# Minibinder designs against the Corynebacterium CHY zinc finger

The target was a CHY zinc finger from Corynebacterium.

Target sequence: MAPAPSPRPAIHGVDVDPYGRCCHYRSSVDVIANRCATCNAWWACYQCHEQCADHPFGTVSVDADNTILCGVCGITMGYVLYARTHSCPHCGHGFNPGCALHKELYFHT

Starting binder sequence: SKEEEKFLKELDELREKYDKMMRKIIEEKNKGNEEKAPKFYKEFLKEFGVDVHEMKKKFPLKEFKRLMRALRQKYIDPLLKLFPSH

All structures and changes in binding were computed predictions, and none was confirmed by measurement.

Design 1. K42R/H86Q was a predicted loss for binding. In the starting binder, Lys42 on helix 2 formed a salt bridge with target Glu104, and the backbone of the C-terminal His86 hydrogen-bonded to target His102. The variant could not be placed reliably, so its contacts offered no explanation. The starting binder remained the baseline, the best design so far.

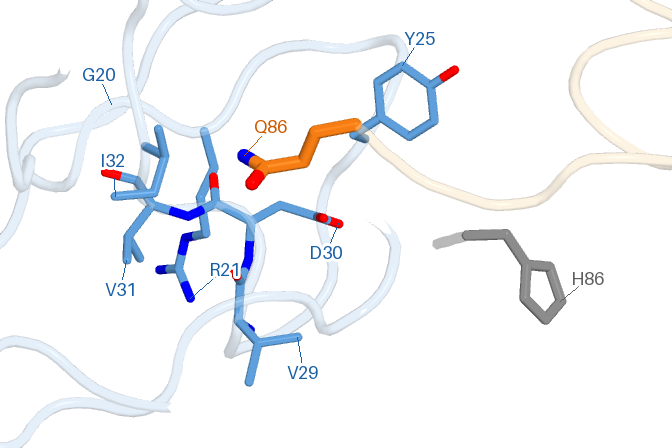
H86Q laid onto the earlier pose near target Tyr25, Asp30 and Ile32, with the old side chain gray, the new one orange and target residues blue. Throughout, dashed lines are the polar contacts of just the one model drawn; the description keeps to bonds found in a majority of the models.

Design 2. With G49V/S85G, modelled binding appeared greatly enhanced. Gly49 on helix 2 had only grazed target Glu50, whereas valine met target Leu105, a hydrophobic match. In the tail, glycine exchanged serine's glancing contacts for backbone hydrogen bonds to target Tyr25 and His102, perhaps through its greater flexibility. The whole binder shifted, and its His53 gained a hydrogen bond to the backbone of target Phe57. Neither replacement could be credited alone, and both entered the baseline.

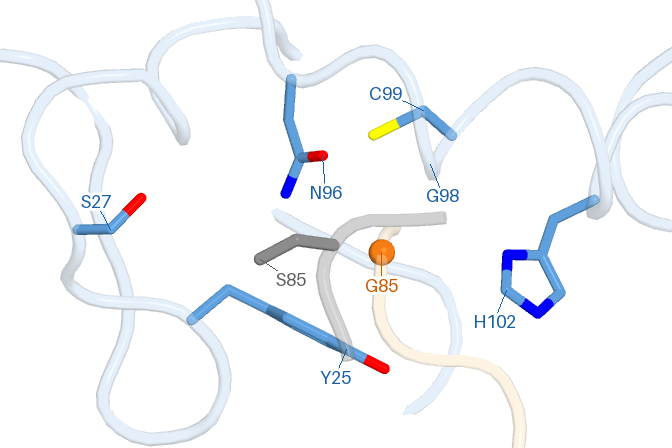
S85G beside target Tyr25, Asn96, Gly98 and His102.

Design 3. The K46A/K65H variant was predicted to perform far worse than the baseline and was dropped. Lys46 on helix 2 had brushed target Glu104, and Lys65 on helix 3 had rested against target Asp54. No dependable pose emerged, and these modest contacts did not account for so large a loss.

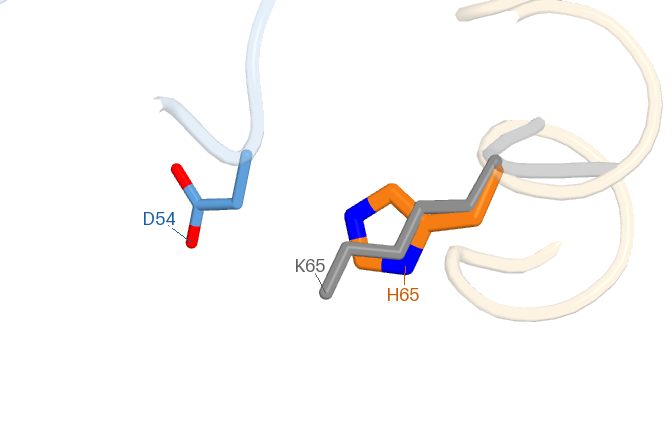
K65H overlaid on the earlier pose beside target Asp54.

Design 4. R72H/H86L was a large computed loss, with no trustworthy pose, and was discarded. Arg72 on helix 3 had only skimmed target Glu50 and Gln51. Binder His86 had nestled among target Tyr25, Asp30, Ile32, Cys45 and Cys99, hydrogen-bonding to the Ala44 backbone. A leucine side chain cannot make that bond, although either replacement could have been responsible.

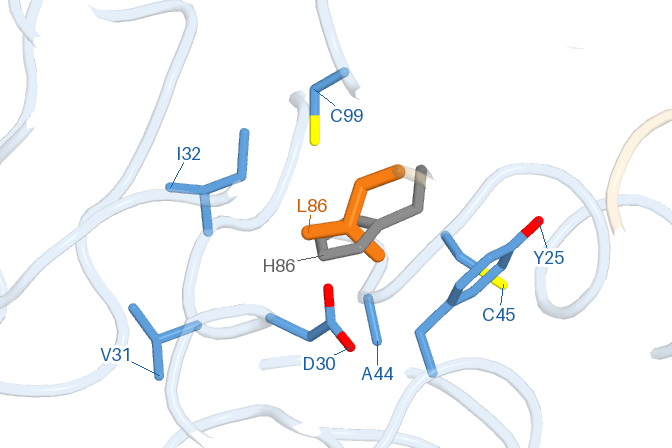
H86L among target Tyr25, Asp30, Ile32 and Ala44.

Design 5. With R72Q/L80A, predicted binding appeared sharply diminished, and the baseline stood. Leu80 on helix 3 had lain against target Gln47 and His102, and alanine probably left a gap there. The variant had no reliable pose, however, and removing binder Arg72 might also have mattered.

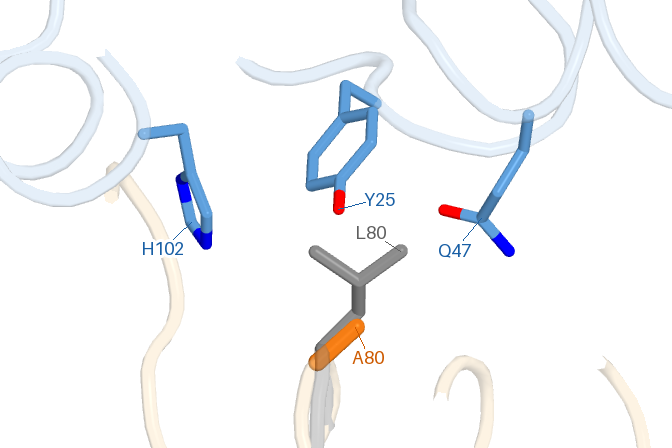
L80A superimposed on the earlier pose near target Tyr25, Gln47 and His102.

Design 6. F64Y/H86Q was predicted to perform far better than the baseline, and both replacements were kept. Tyr64 on helix 3 preserved phenylalanine's contacts with target His55 and Pro56. Binder Gln86 retained the hydrogen bond to the target backbone at Ala44 and added others at Asp30 and Ile32. Its flexible amide, both donor and acceptor, plausibly suited these backbone groups, though its contribution was not isolated. H86Q had also been part of the loss in design 1, with a different partner and before the pose shifted.

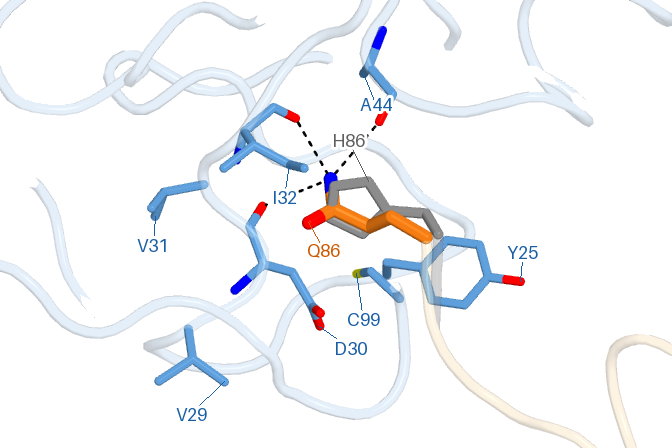
H86Q surrounded by target Tyr25, Asp30, Ile32 and Ala44.

Design 7. Y41F/Y64L was a large predicted loss and was not retained. On helix 2, Phe41 touched target Leu101 and His102 but lacked the hydroxyl for tyrosine's hydrogen bond to His102. Binder Leu64 kept target Pro56 but lost His55. The missing hydrogen bond, the missing ring or both may have been the cause.

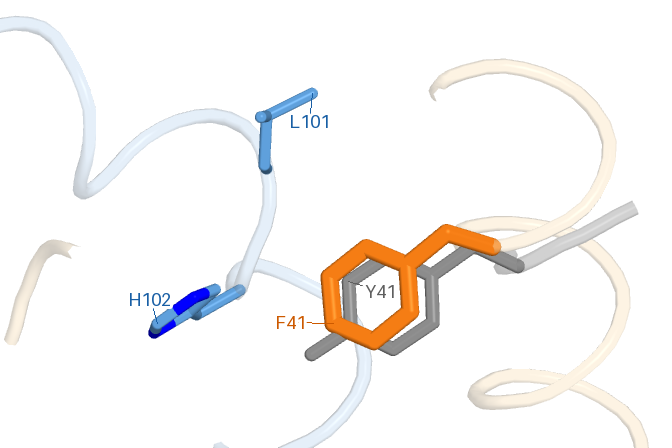
Y41F next to target Leu101 and His102.

Design 8. In the presence of K56Y/M68K, computed binding appeared enhanced. Tyr56 on helix 2 met target His55 and Pro56 as lysine had, but offered their rings a broad aromatic face. Met68 on helix 3 had hardly reached target Glu50, whereas lysine lay against it and hydrogen-bonded to the target backbone at Glu50 and Ala53. Either change could have helped, and both joined the baseline.

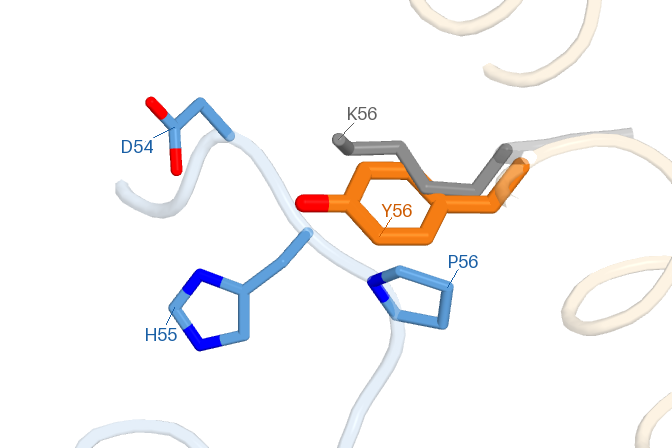
K56Y alongside target Asp54, His55 and Pro56.

Design 9. The V49M/H53F variant performed worse than the baseline in the predictions and was set aside. Binder Met49 reached target Tyr46 as well as Leu105. Phe53, also on helix 2, stayed against target Pro56 but gave up histidine's hydrogen bond to the Phe57 backbone. That loss may have outweighed the added contact, or methionine may have fitted less well.

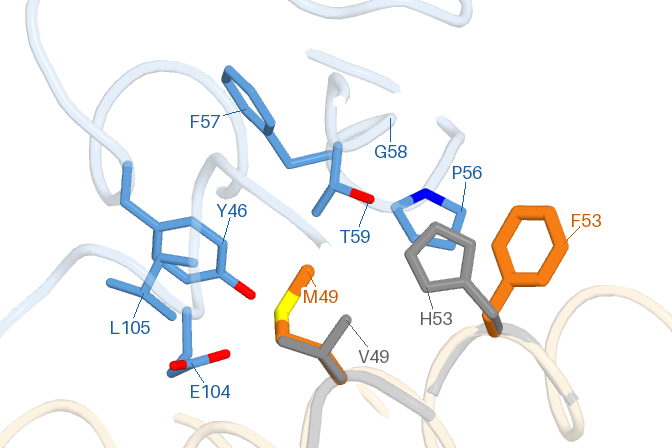
V49M/H53F with target Tyr46, Pro56, Phe57 and Leu105.

Design 10. Y41R/Y56M was a large modelled loss, leaving the baseline unchanged. It removed two binder tyrosines, one hydrogen-bonded to target His102 and one covering target His55 and Pro56. The result was consistent with a preference for rings at these sites, but without a credible pose the cause stayed uncertain.

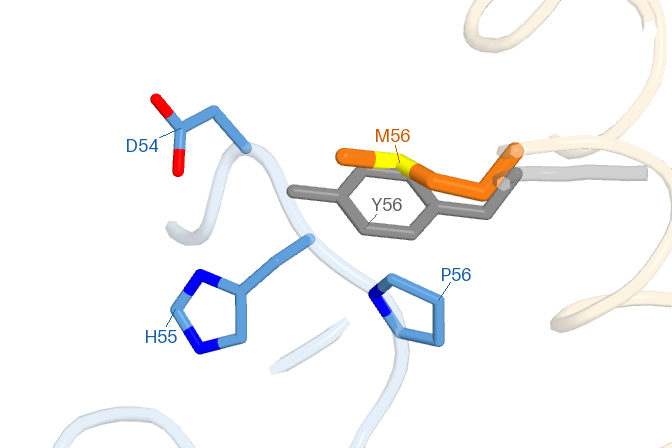
Y56M near target Asp54, His55 and Pro56.

Design 11. With K42R/L80F, predicted binding appeared essentially unaffected, and neither replacement was kept. Binder Arg42 contacted target Leu101 where lysine had met Glu104. Binder Phe80 added target Tyr46 and Leu105 to leucine's contacts with Gln47 and His102, but the wider footprint brought no evident benefit.

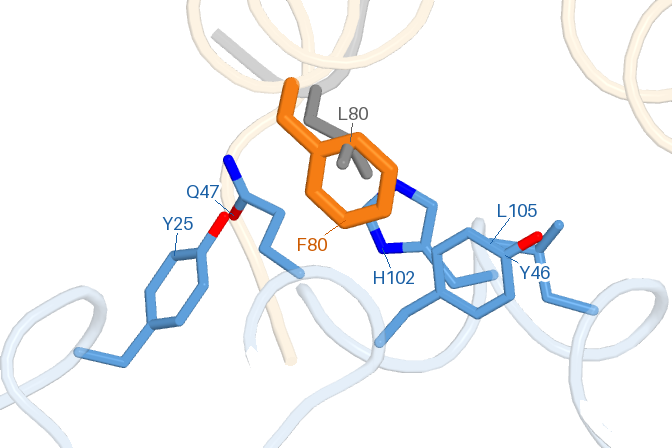
L80F among target Tyr46, Gln47, His102 and Leu105.

Design 12. Y56R/P84Q was computed to perform far worse than the baseline and was dropped. Binder Arg56 kept target Pro56 and hydrogen-bonded to the Asp54 backbone, but lost His55, while binder Tyr64 lost target Asp54. In the tail, Gln84 grazed target Gly98 and His102 just as proline had. Lost aromatic packing or the loss of proline's rigidity might explain the decline.

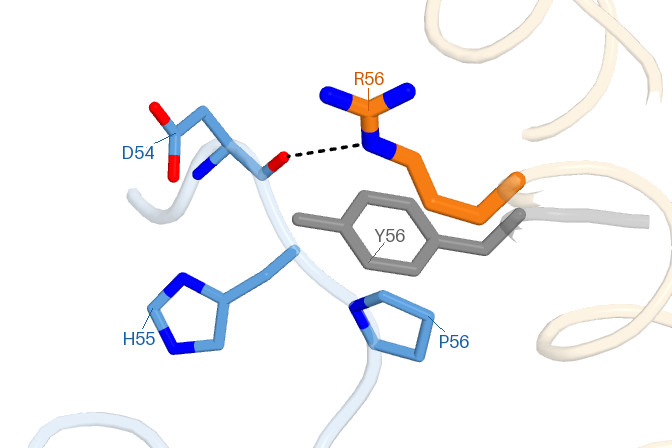
Y56R beside target Asp54, His55 and Pro56.

Design 13. K65R/L80F was predicted to be roughly binding-neutral, so the baseline stood. Binder Arg65, like lysine in this baseline, scarcely reached target Asp54. Binder Phe80 again spread onto target Tyr46 and Leu105 without a gain, suggesting that leucine already filled the site adequately.

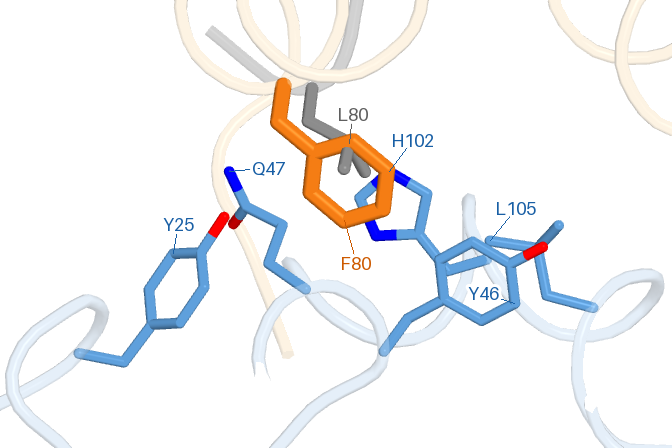
L80F with target Tyr25, Tyr46, Gln47, His102 and Leu105.

Design 14. With K42R/K65R, modelled binding appeared little changed, and the pair was not adopted. Binder Arg65 now formed a salt bridge with target Asp54, while binder Arg42 only brushed target Leu101 and Glu104. The changes may have offset each other, or both may have mattered little, as is common for charged contacts exposed to water.

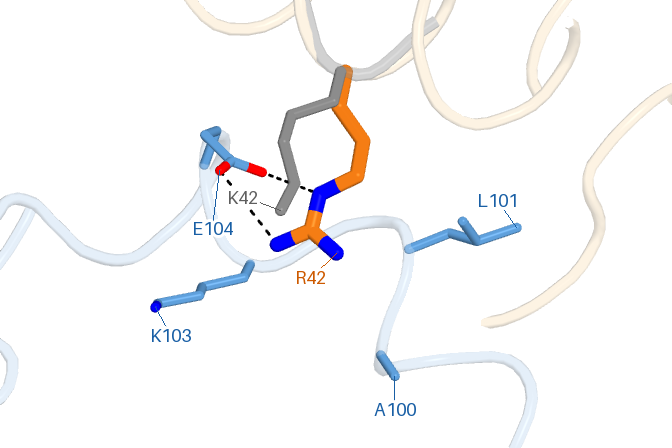
K42R near target Leu101 and Glu104.

Design 15. The L61N/Q86M variant was predicted to fall far below the baseline and was discarded. Leu61 on helix 3 had leaned on target Asp54, whereas asparagine made no lasting contact. Binder Met86 occupied glutamine's site without its hydrogen bonds to the target backbone at Asp30, Ile32 and Ala44. Binder Tyr64 also lost target Asp54 and His55, so the damage could have arisen at either patch. New bonds from binder Arg69 and Arg72 to target Glu50 evidently did not compensate.

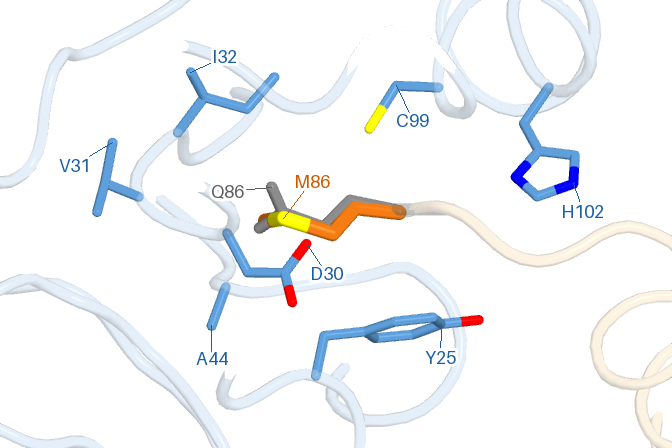
Q86M among target Tyr25, Asp30, Ile32, Ala44 and Cys99.

Design 16. L61M/Y64E was a computed loss for binding and was not kept. Neither new side chain held a stable contact, whereas binder Leu61 had met target Asp54 and binder Tyr64 had spanned target Asp54, His55 and Pro56. Besides lacking a ring, glutamate may have been repelled by that aspartate.

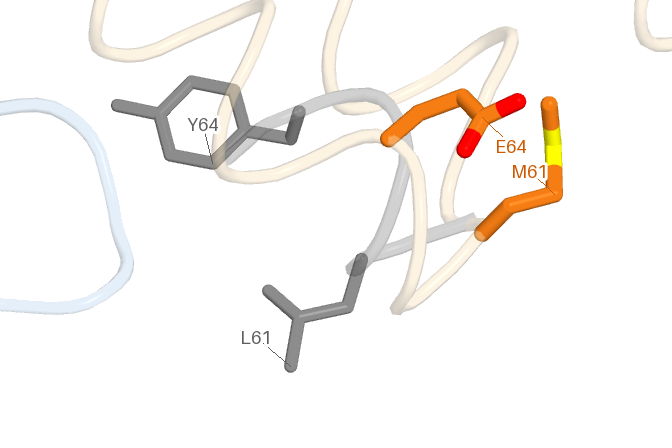
L61M/Y64E, with the old binder laid onto the new pose and no target residue near enough to draw.

Design 17. In the presence of L45A/K65E, predicted binding appeared about the same, and the baseline was retained. Ala45 on helix 2 kept target Leu105 but lost His102, and binder Glu65 only skirted target Ala53 and Asp54. Neither bulk at position 45 nor positive charge at 65 seemed essential in this baseline.

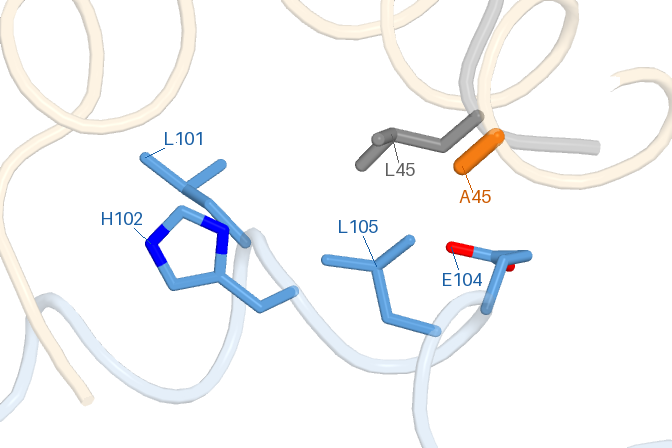
L45A near target His102 and Leu105.

Design 18. L80F/Q86P was predicted to perform on par with the baseline and was not carried forward. Binder Pro86 lost glutamine's hydrogen bonds, settling against target Tyr25, Asn96 and Cys99 with its backbone bonded to His102. Binder Phe80 again added target Tyr46 and Leu105. Glutamine's network therefore seemed replaceable, perhaps because proline seated the tail differently or phenylalanine compensated.

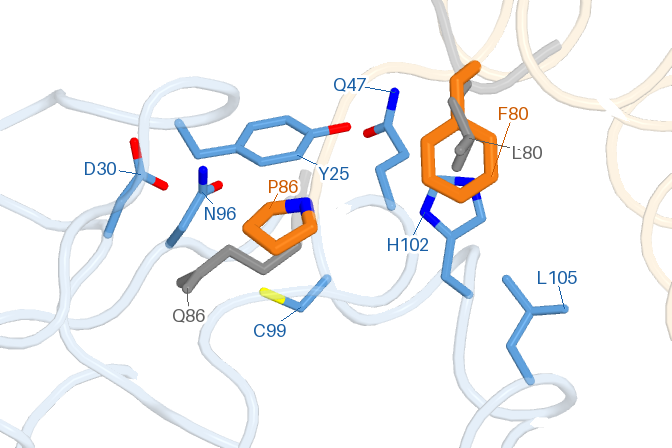
L80F/Q86P with target Tyr25, Gln47, Asn96, Cys99, His102 and Leu105.

The best binder overall was design 8, which carried G49V/K56Y/F64Y/M68K/S85G/H86Q. It had a confidently modelled interface and was predicted to bind far better than the start.

Final binder sequence: SKEEEKFLKELDELREKYDKMMRKIIEEKNKGNEEKAPKFYKEFLKEFVVDVHEMYKKFPLKEYKRLKRALRQKYIDPLLKLFPGQ

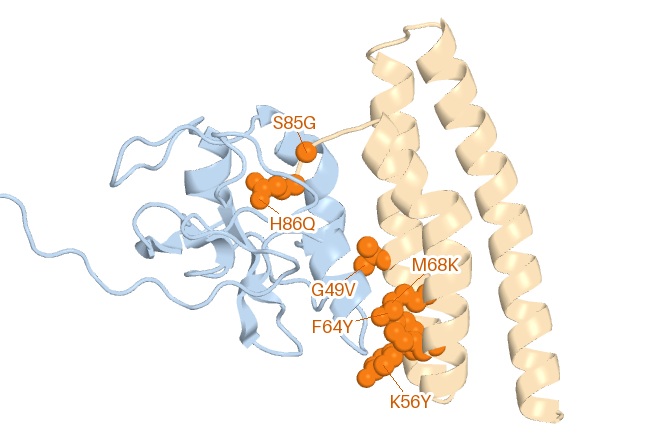
The final complex, with the target pale blue, the binder pale orange and side chains that differ from the start as orange spheres.

The predictions favored a binder that covered three patches, although paired replacements left individual contributions uncertain. Around target His102 and Leu105, they favored a hydrogen-bonding tyrosine at binder position 41, a compact hydrophobic valine at 49, and leucine or phenylalanine at 80. Along target Glu50 to Phe57, they favored tyrosine rings at binder positions 56 and 64, leucine at 61, and donors to the target backbone, histidine at 53 and lysine at 68. Near target Tyr25 and Asp30, they favored a binder tail of Pro84, Gly85 and Gln86, with Pro86 tolerated alongside Phe80.

Designs with arginine at binder position 42 or 65, or more bulk at 80, brought no predicted gain, while Ala45 with Glu65 was tolerated. The changes to avoid, each part of a predicted loss, were removing the rings at 41, 56 or 64, giving up the hydrogen bonds at 41 or 53, replacing Leu61, shrinking Leu80 to alanine, and putting leucine or methionine at 86. Binder Lys46 and Arg72 also merited caution, since every design that replaced either was predicted to bind far worse despite their light contacts.